The target was the protein from Chitinophagaceae annotated as containing a resolvase/invertase-type recombinase catalytic domain, and the sequence used may represent only one domain of it.

Target sequence: MHRDQQLPDKKISMTDHIKRRAALLARCSSEANVCDQILKLKQAAAGNYHVDPDDIYGDQVGGGSAFSERAELSRLRANIENGSKQYDVVLATDPSRIARTPEGVQELVEWLEQKGVQLRFVQD

The site lay where a helical stretch of the target and its adjoining loop met a strand. The binder was a nanobody (VHH) of 124 residues. Residues are numbered sequentially along each chain, not by an antibody scheme.

Starting nanobody: QVQLVESGGSLVQPGGSLRLSCAASGRTGSIYIMGWFRQAPGKEREFVAAIRWSSGSTNYADSAKGRFTLSRDNTKNTVYLQMNSLKPDDTAVYYCAAVTFPIRDSDIDWYLYWGQGTQVTVSS

This is the structural model for those sequences.
């Protein structure tokens, strides 16, 4: 049984020091500033998620280039697959940061769901 | 997989009304947004209206505001587009579409599932 994806309800924990962990996934064209995208994602995560510097996955690819070579997305997948990182959520600004097609985005969403990880976009 | 079937398209005089239906089947629990798009002869497919599945929140193109109403039957996985005050400019094939992850609801390129379309003709 599948449910629609929704923003998680805010939950109050008896131990306030436990935060859910997030990975920040960014991709900028050759003309775009990766730092601005990552800053927006850090701001969205603040107060809700724990993010370490090595939880930031930013690919810089040139304008007009195919999305087929994503070293940082590959590193994210590997870290989740091998268990070295455990995330509750992956944050991105919009679907084009994941793939150039809806099928590509759906593939990552399904894969993350199998790993117990939610994909969220901060620009609804 | 999600399958979408539109119905209700017909010939109508200017000023008339039609109700279009879109029935969803398959893995409908994964639907995030359902929307309506239309394509007039010689034009590109354009956004008409969308409803977010869990919240019931709706959004309309400027050309549809005040004349079209989108609603959902929660028990039937069906959305309805009530079209009033129809004009010859509304003549088009109307397509139902769905996506299983969050997107900007007017972004046609990110919708994953599409129906076959239903013809609406408003003759002057």

All structures and outcomes described here were computed, and none was measured in an experiment. The starting design engaged the site through its third complementarity-determining region (CDR3). Binder F101 lay against target P95, P102, V105, Q106 and F121, and binder P102 also rested on target F121. Binder W110 covered target P95, S96, R100, T101, P102 and V105. Binder L112 met target P102, E103 and Q106, while binder T100 formed a hydrogen bond with that glutamine. Every substitution was made in the nanobody, on the best design so far, and was judged against that design.

In round 1, the CDR3 substitution F101L was predicted to destabilize the complex. The phenylalanine had occupied a largely nonpolar patch that included target P95, V105 and F121, whereas the leucine variant could not be placed reliably on the target. Leucine is hydrophobic but smaller and not flat, so it may have covered the patch less well.

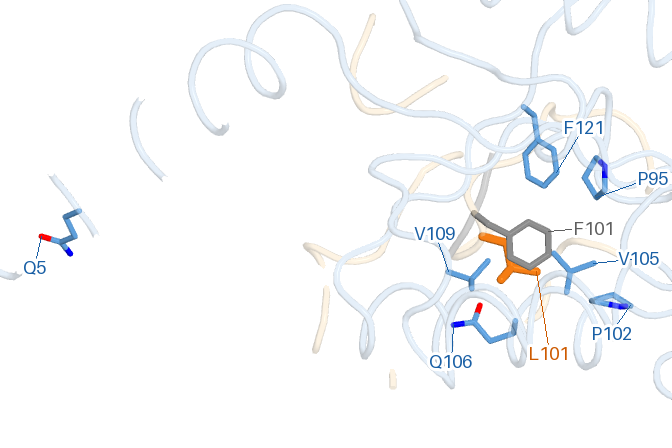
F101L is shown among target P95, P102, V105, Q106, V109 and F121, with the old side chain in gray, the new one in orange and target residues in blue. Here and below, any dashes link polar atoms that lie close in one sampled model; a bond that most other predictions lack is treated as absent in the text.

Round 2 tried F101M, which also ranked lower than the starting design. No dependable binding mode emerged to show what became of the ring's contacts. Methionine is long, flexible and nonpolar, so this result and the previous one suggested that hydrophobicity alone did not satisfy the position. F101 was kept.

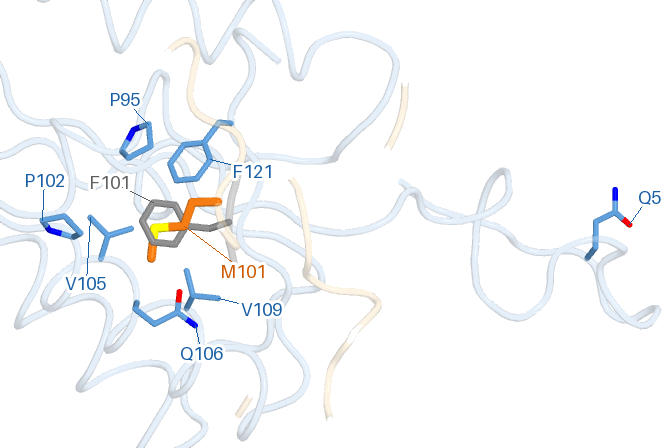
F101M is shown with target P95, P102, V105, Q106, V109 and F121.

In round 3, P102N in the binder's CDR3 gave a better predicted binder. The proline had packed against target F121, while the asparagine only grazed target P95, F121 and Q123. These light contacts did not account for the gain, although removing proline's backbone constraint may have let the loop settle more comfortably. P102N was carried forward.

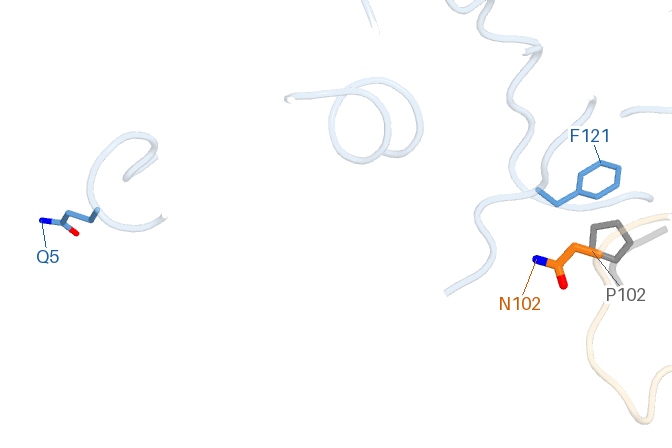
Binder P102N is shown near target Q5 and F121.

In round 4, Y113S, at the end of CDR3, was disfavored by the calculation. Neither tyrosine nor serine held a lasting contact with the target, but the interface shifted elsewhere. Binder T100 gained packing against target Q106, as did binder I103 against target P95, while binder W110 lost its contact with target R100. The tyrosine may therefore have influenced how the loop sat, and it was retained.

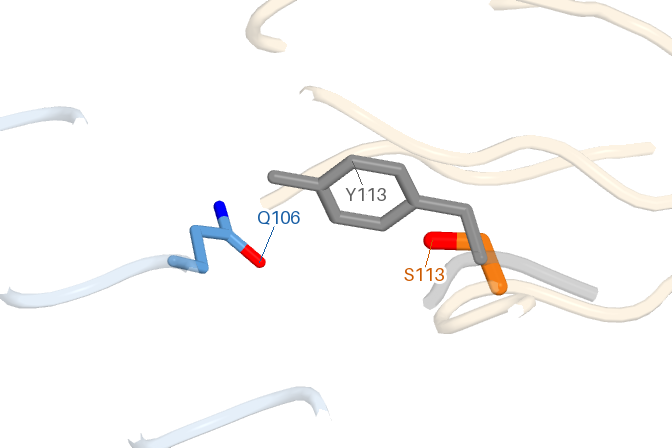
Y113S is shown with target Q106.

Round 5 introduced S106G in CDR3, and the ranking was essentially unchanged. This binder position had no persistent contact with the target before or after, which was consistent with the serine side chain being dispensable. With no advantage to the glycine, the best design so far stayed as it was.

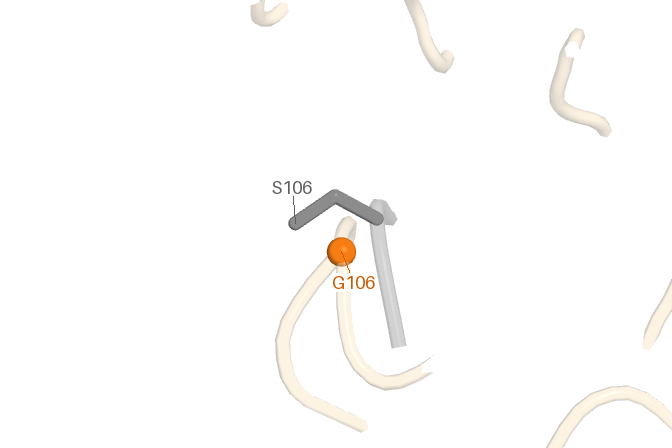
S106G is shown with no target residue close enough to be drawn.

In round 6, L112F in CDR3 was predicted to destabilize the complex greatly. Leucine had fitted against target P102, E103 and Q106 on the helix, and the phenylalanine variant had no trustworthy placement. A larger, rigid ring may have been hard to accommodate against that surface. The substitution was dropped.

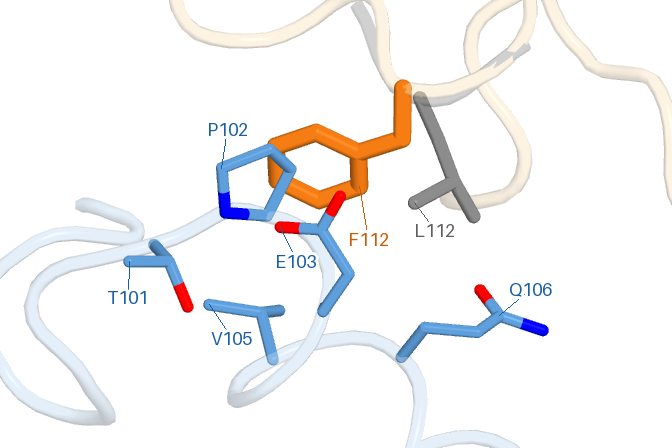
L112F is laid onto the earlier design's pose, beside target T101, P102, E103, V105 and Q106.

Round 7 repeated F101L, now alongside binder N102, and the variant ranked far lower. In the best design so far, the phenylalanine contacted target P95, P102, V105, V109 and F121, a thoroughly nonpolar set. With leucine, the binding mode was again uncertain. The preference for phenylalanine thus held in both backgrounds, plausibly because a broad ring could span the prolines, valines and aromatic side chain of the target.

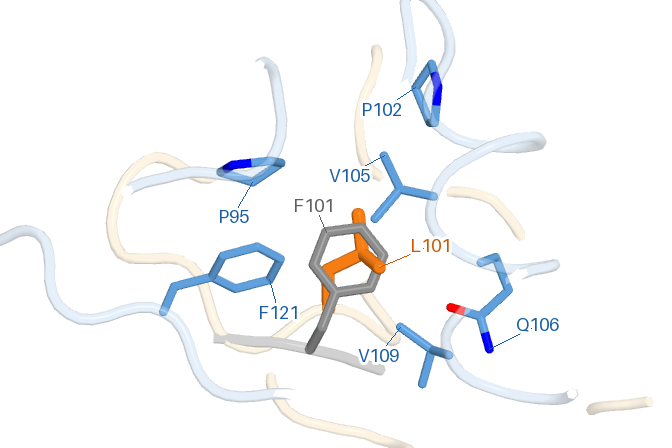
F101L is shown against target P95, P102, V105, Q106, V109 and F121.

W110Q, the CDR3 substitution of round 8, made a much poorer predicted binder. The tryptophan had stretched from target P95 and S96 across the loop residues R100 and T101 to P102 and V105. The glutamine variant could not be positioned with confidence. Glutamine can donate a hydrogen bond, as tryptophan can, but it lacks the wide nonpolar face that probably mattered here. W110 stayed.

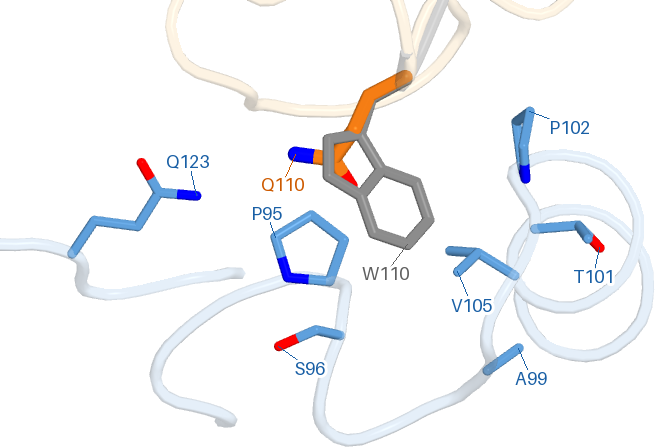
W110Q is overlaid on the earlier design's pose, with target P95, S96, A99, T101, P102, V105 and Q123.

In round 9, Y113H was predicted to be very harmful and was not adopted. The tyrosine had no stable contact with the target, yet replacing it left the complex without a reliable arrangement. An indirect role in supporting CDR3 would fit both this result and that of Y113S. The contacts did not explain why histidine fared worse than serine.

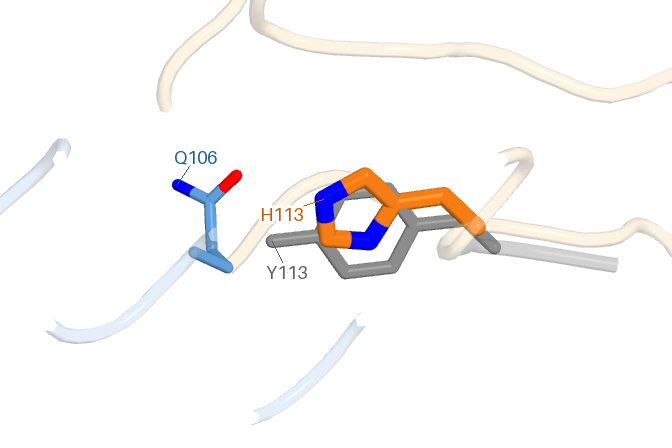
Y113H is shown near target Q106.

Round 10 combined F101Y with L112N, and the calculation strongly disfavored the pair. The original residues had covered the nonpolar patch around target F121 and the helix surface at target P102, E103 and Q106. No credible contacts could be assigned to their replacements. Both changes put polar groups where hydrocarbon had packed, which could carry a desolvation cost, but their effects could not be separated. Neither was kept.

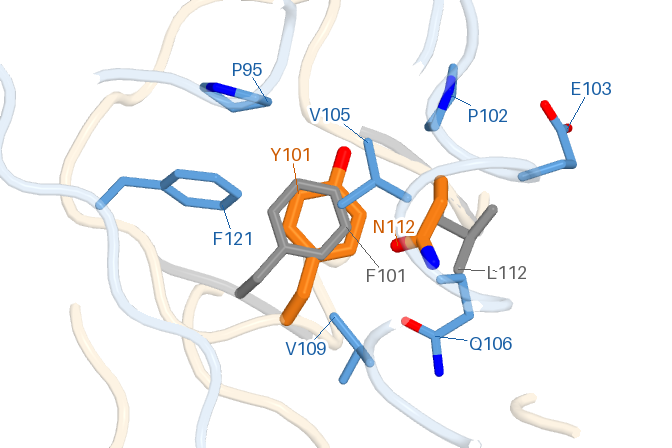
F101Y and L112N are laid onto the earlier design's pose, with target P95, P102, E103, V105, Q106, V109 and F121.

In round 11, the CDR3 pair Y111K and Y113F ranked far below the best design so far. Binder Y111 had only brushed target P102, binder Y113 had no regular partner on the target, and the variant's placement was unresolved. So little direct contact could not readily explain the loss, which may have arisen within the loop. Neither substitution could be blamed individually, and both tyrosines remained.

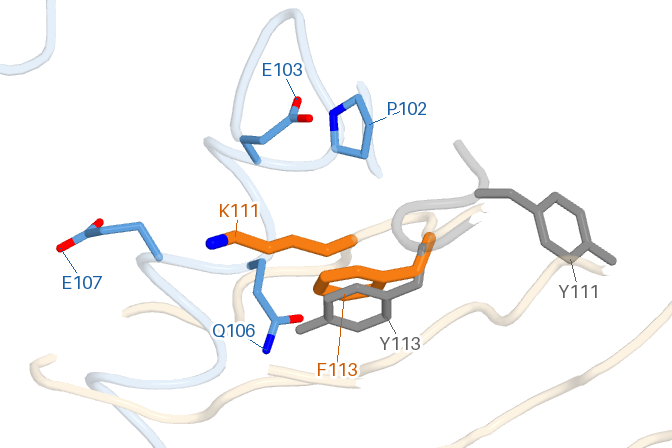
Y111K and Y113F are overlaid on the earlier design's pose, near target P102, E103, Q106 and E107.

Round 12 paired G29S and I33L in CDR1, which together were predicted to stabilize the complex greatly. Neither position made sustained contact with the target, before or after. Elsewhere, however, binder N102 now packed against target F121 and formed a hydrogen bond to its backbone. An asparagine amide is well suited to pairing with exposed backbone on a strand, and the CDR1 changes may have helped position CDR3 for this. The gain could not be assigned to either substitution alone, and both were carried forward.

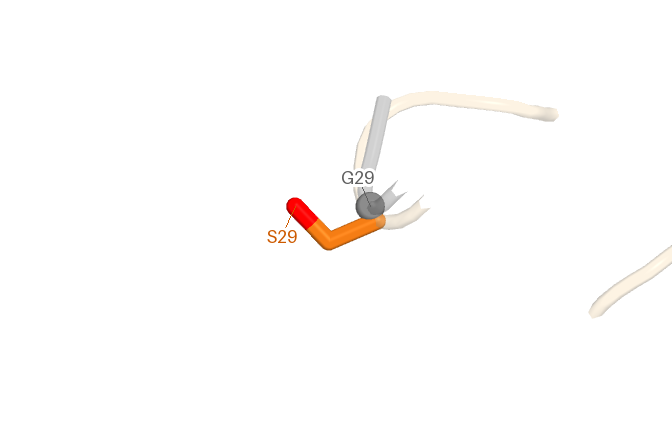
G29S is shown with the old binder laid onto the new pose and no target residue near enough to be drawn.

Round 13 returned to L112F in this new background, where it gave a poorer predicted binder. This time the ring could be placed, and it met the same target residues as leucine had, P102, E103 and Q106. The penalty was milder than in round 6, but the extra bulk reached no new partner. Leucine, apparently the better shape for this surface, was retained.

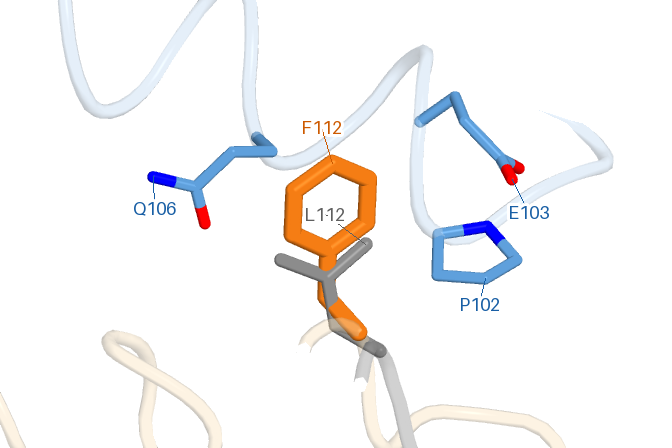
L112F is shown against target P102, E103 and Q106.

In round 14, R52K in CDR2 was predicted to be harmless, though no improvement. Neither side chain engaged the target consistently, and the exchange preserved the positive charge, which may explain why it made little difference. The arginine was left in place.

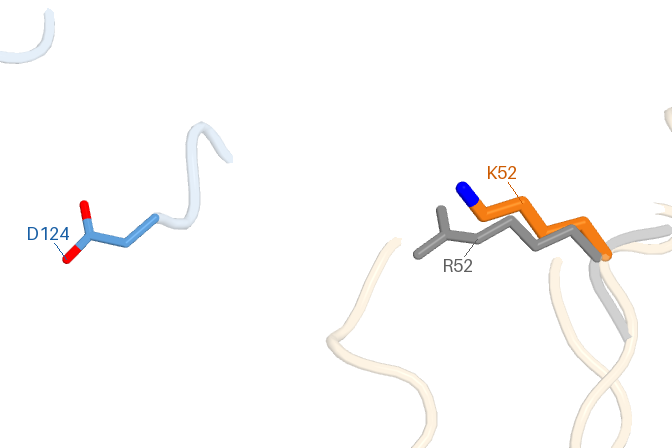
R52K is shown with target D124.

The CDR3 substitutions N102M and D109M, made together in round 15, ranked far lower. Binder M102 still lay against target F121, but the hydrogen bond to that residue's backbone was gone. Binder D109 had skimmed target P102, and M109 made similarly faint contact with target R100 and P102, while binder F101 gained packing against target Q106. Loss of the hydrogen bond was a plausible cause, since methionine has no side-chain amide, but replacing the aspartate could also have disturbed the loop. Both changes were discarded.

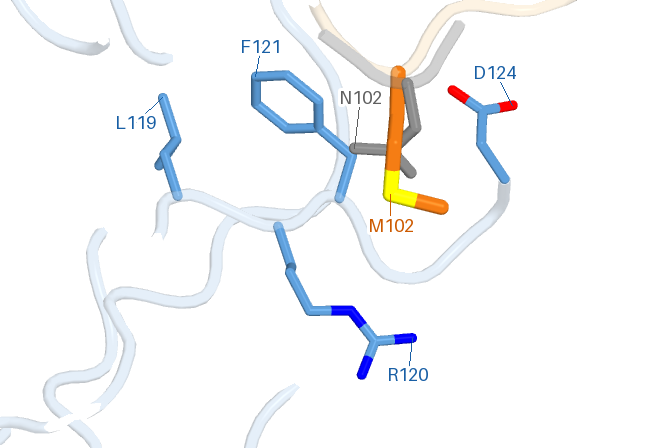
N102M is shown beside target L119, R120, F121 and D124.

In round 16, R27H in CDR1 was combined with L112F, and the pair was disfavored by the calculation. Binder R27 had formed a salt bridge with target E113, whereas the shorter, mostly uncharged histidine held no lasting contact. Binder F112 again met target P102, E103 and Q106, as leucine had. Because L112F alone had already ranked lower, the cost of losing the salt bridge remained unclear. Neither substitution was adopted.

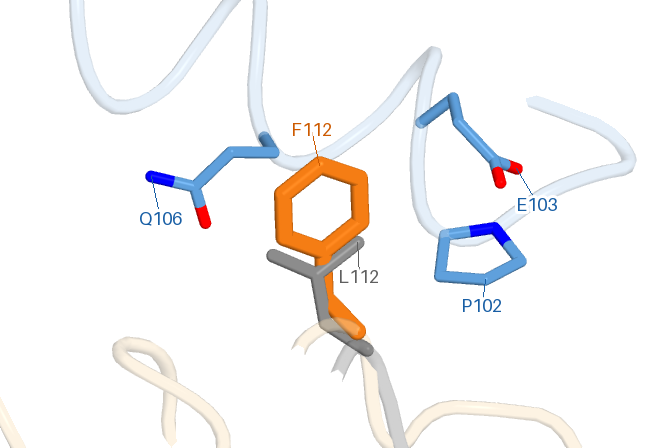
L112F is shown beside target P102, E103 and Q106.

The best design overall was that of round 12, which carried G29S, I33L and P102N. It ranked far higher than the starting nanobody, and its interface was predicted with moderate confidence.

Final nanobody: QVQLVESGGSLVQPGGSLRLSCAASGRTSSIYLMGWFRQAPGKEREFVAAIRWSSGSTNYADSAKGRFTLSRDNTKNTVYLQMNSLKPDDTAVYYCAAVTFNIRDSDIDWYLYWGQGTQVTVSS

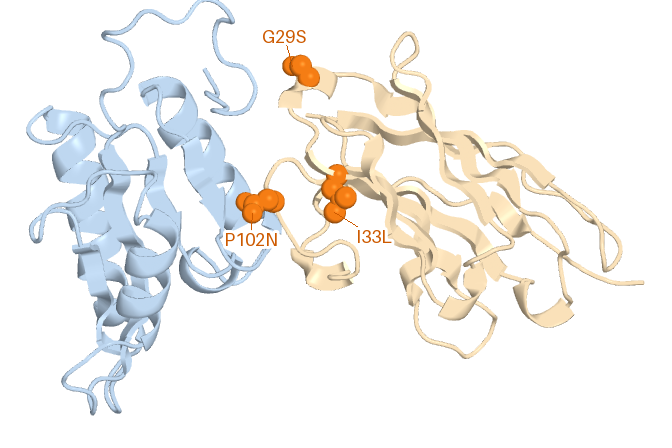
The whole final complex is shown with the target in pale blue, the binder in pale orange and the side chains changed by G29S, I33L and P102N as orange spheres.

Taken together, the predictions favored a binder whose CDR3 covered the nonpolar surface around target P95, P102, V105, V109 and F121 with well-matched side chains. Phenylalanine was preferred to leucine or methionine at binder position 101, tryptophan to glutamine at 110, and leucine to the bulkier phenylalanine at 112. At binder position 102 they favored asparagine, which in the best design hydrogen-bonded to the backbone of target F121. Polar contacts bordered this core in the model, with a hydrogen bond from binder T100 to target Q106 and salt bridges from binder R27 to target E113 and from binder R104 to target D124, although none was tested in isolation.

Away from direct contact, the predictions favored binder S29 and L33 as a pair and tyrosine at binder position 113, while tolerating S106G and R52K. They argued against removing the aromatic rings at binder positions 101 and 110, enlarging 112, or making 101 and 112 more polar together. They also disfavored the joint replacements tried at binder N102 and D109 and at Y111 and Y113, the latter even though both tyrosines had little or no contact with the target.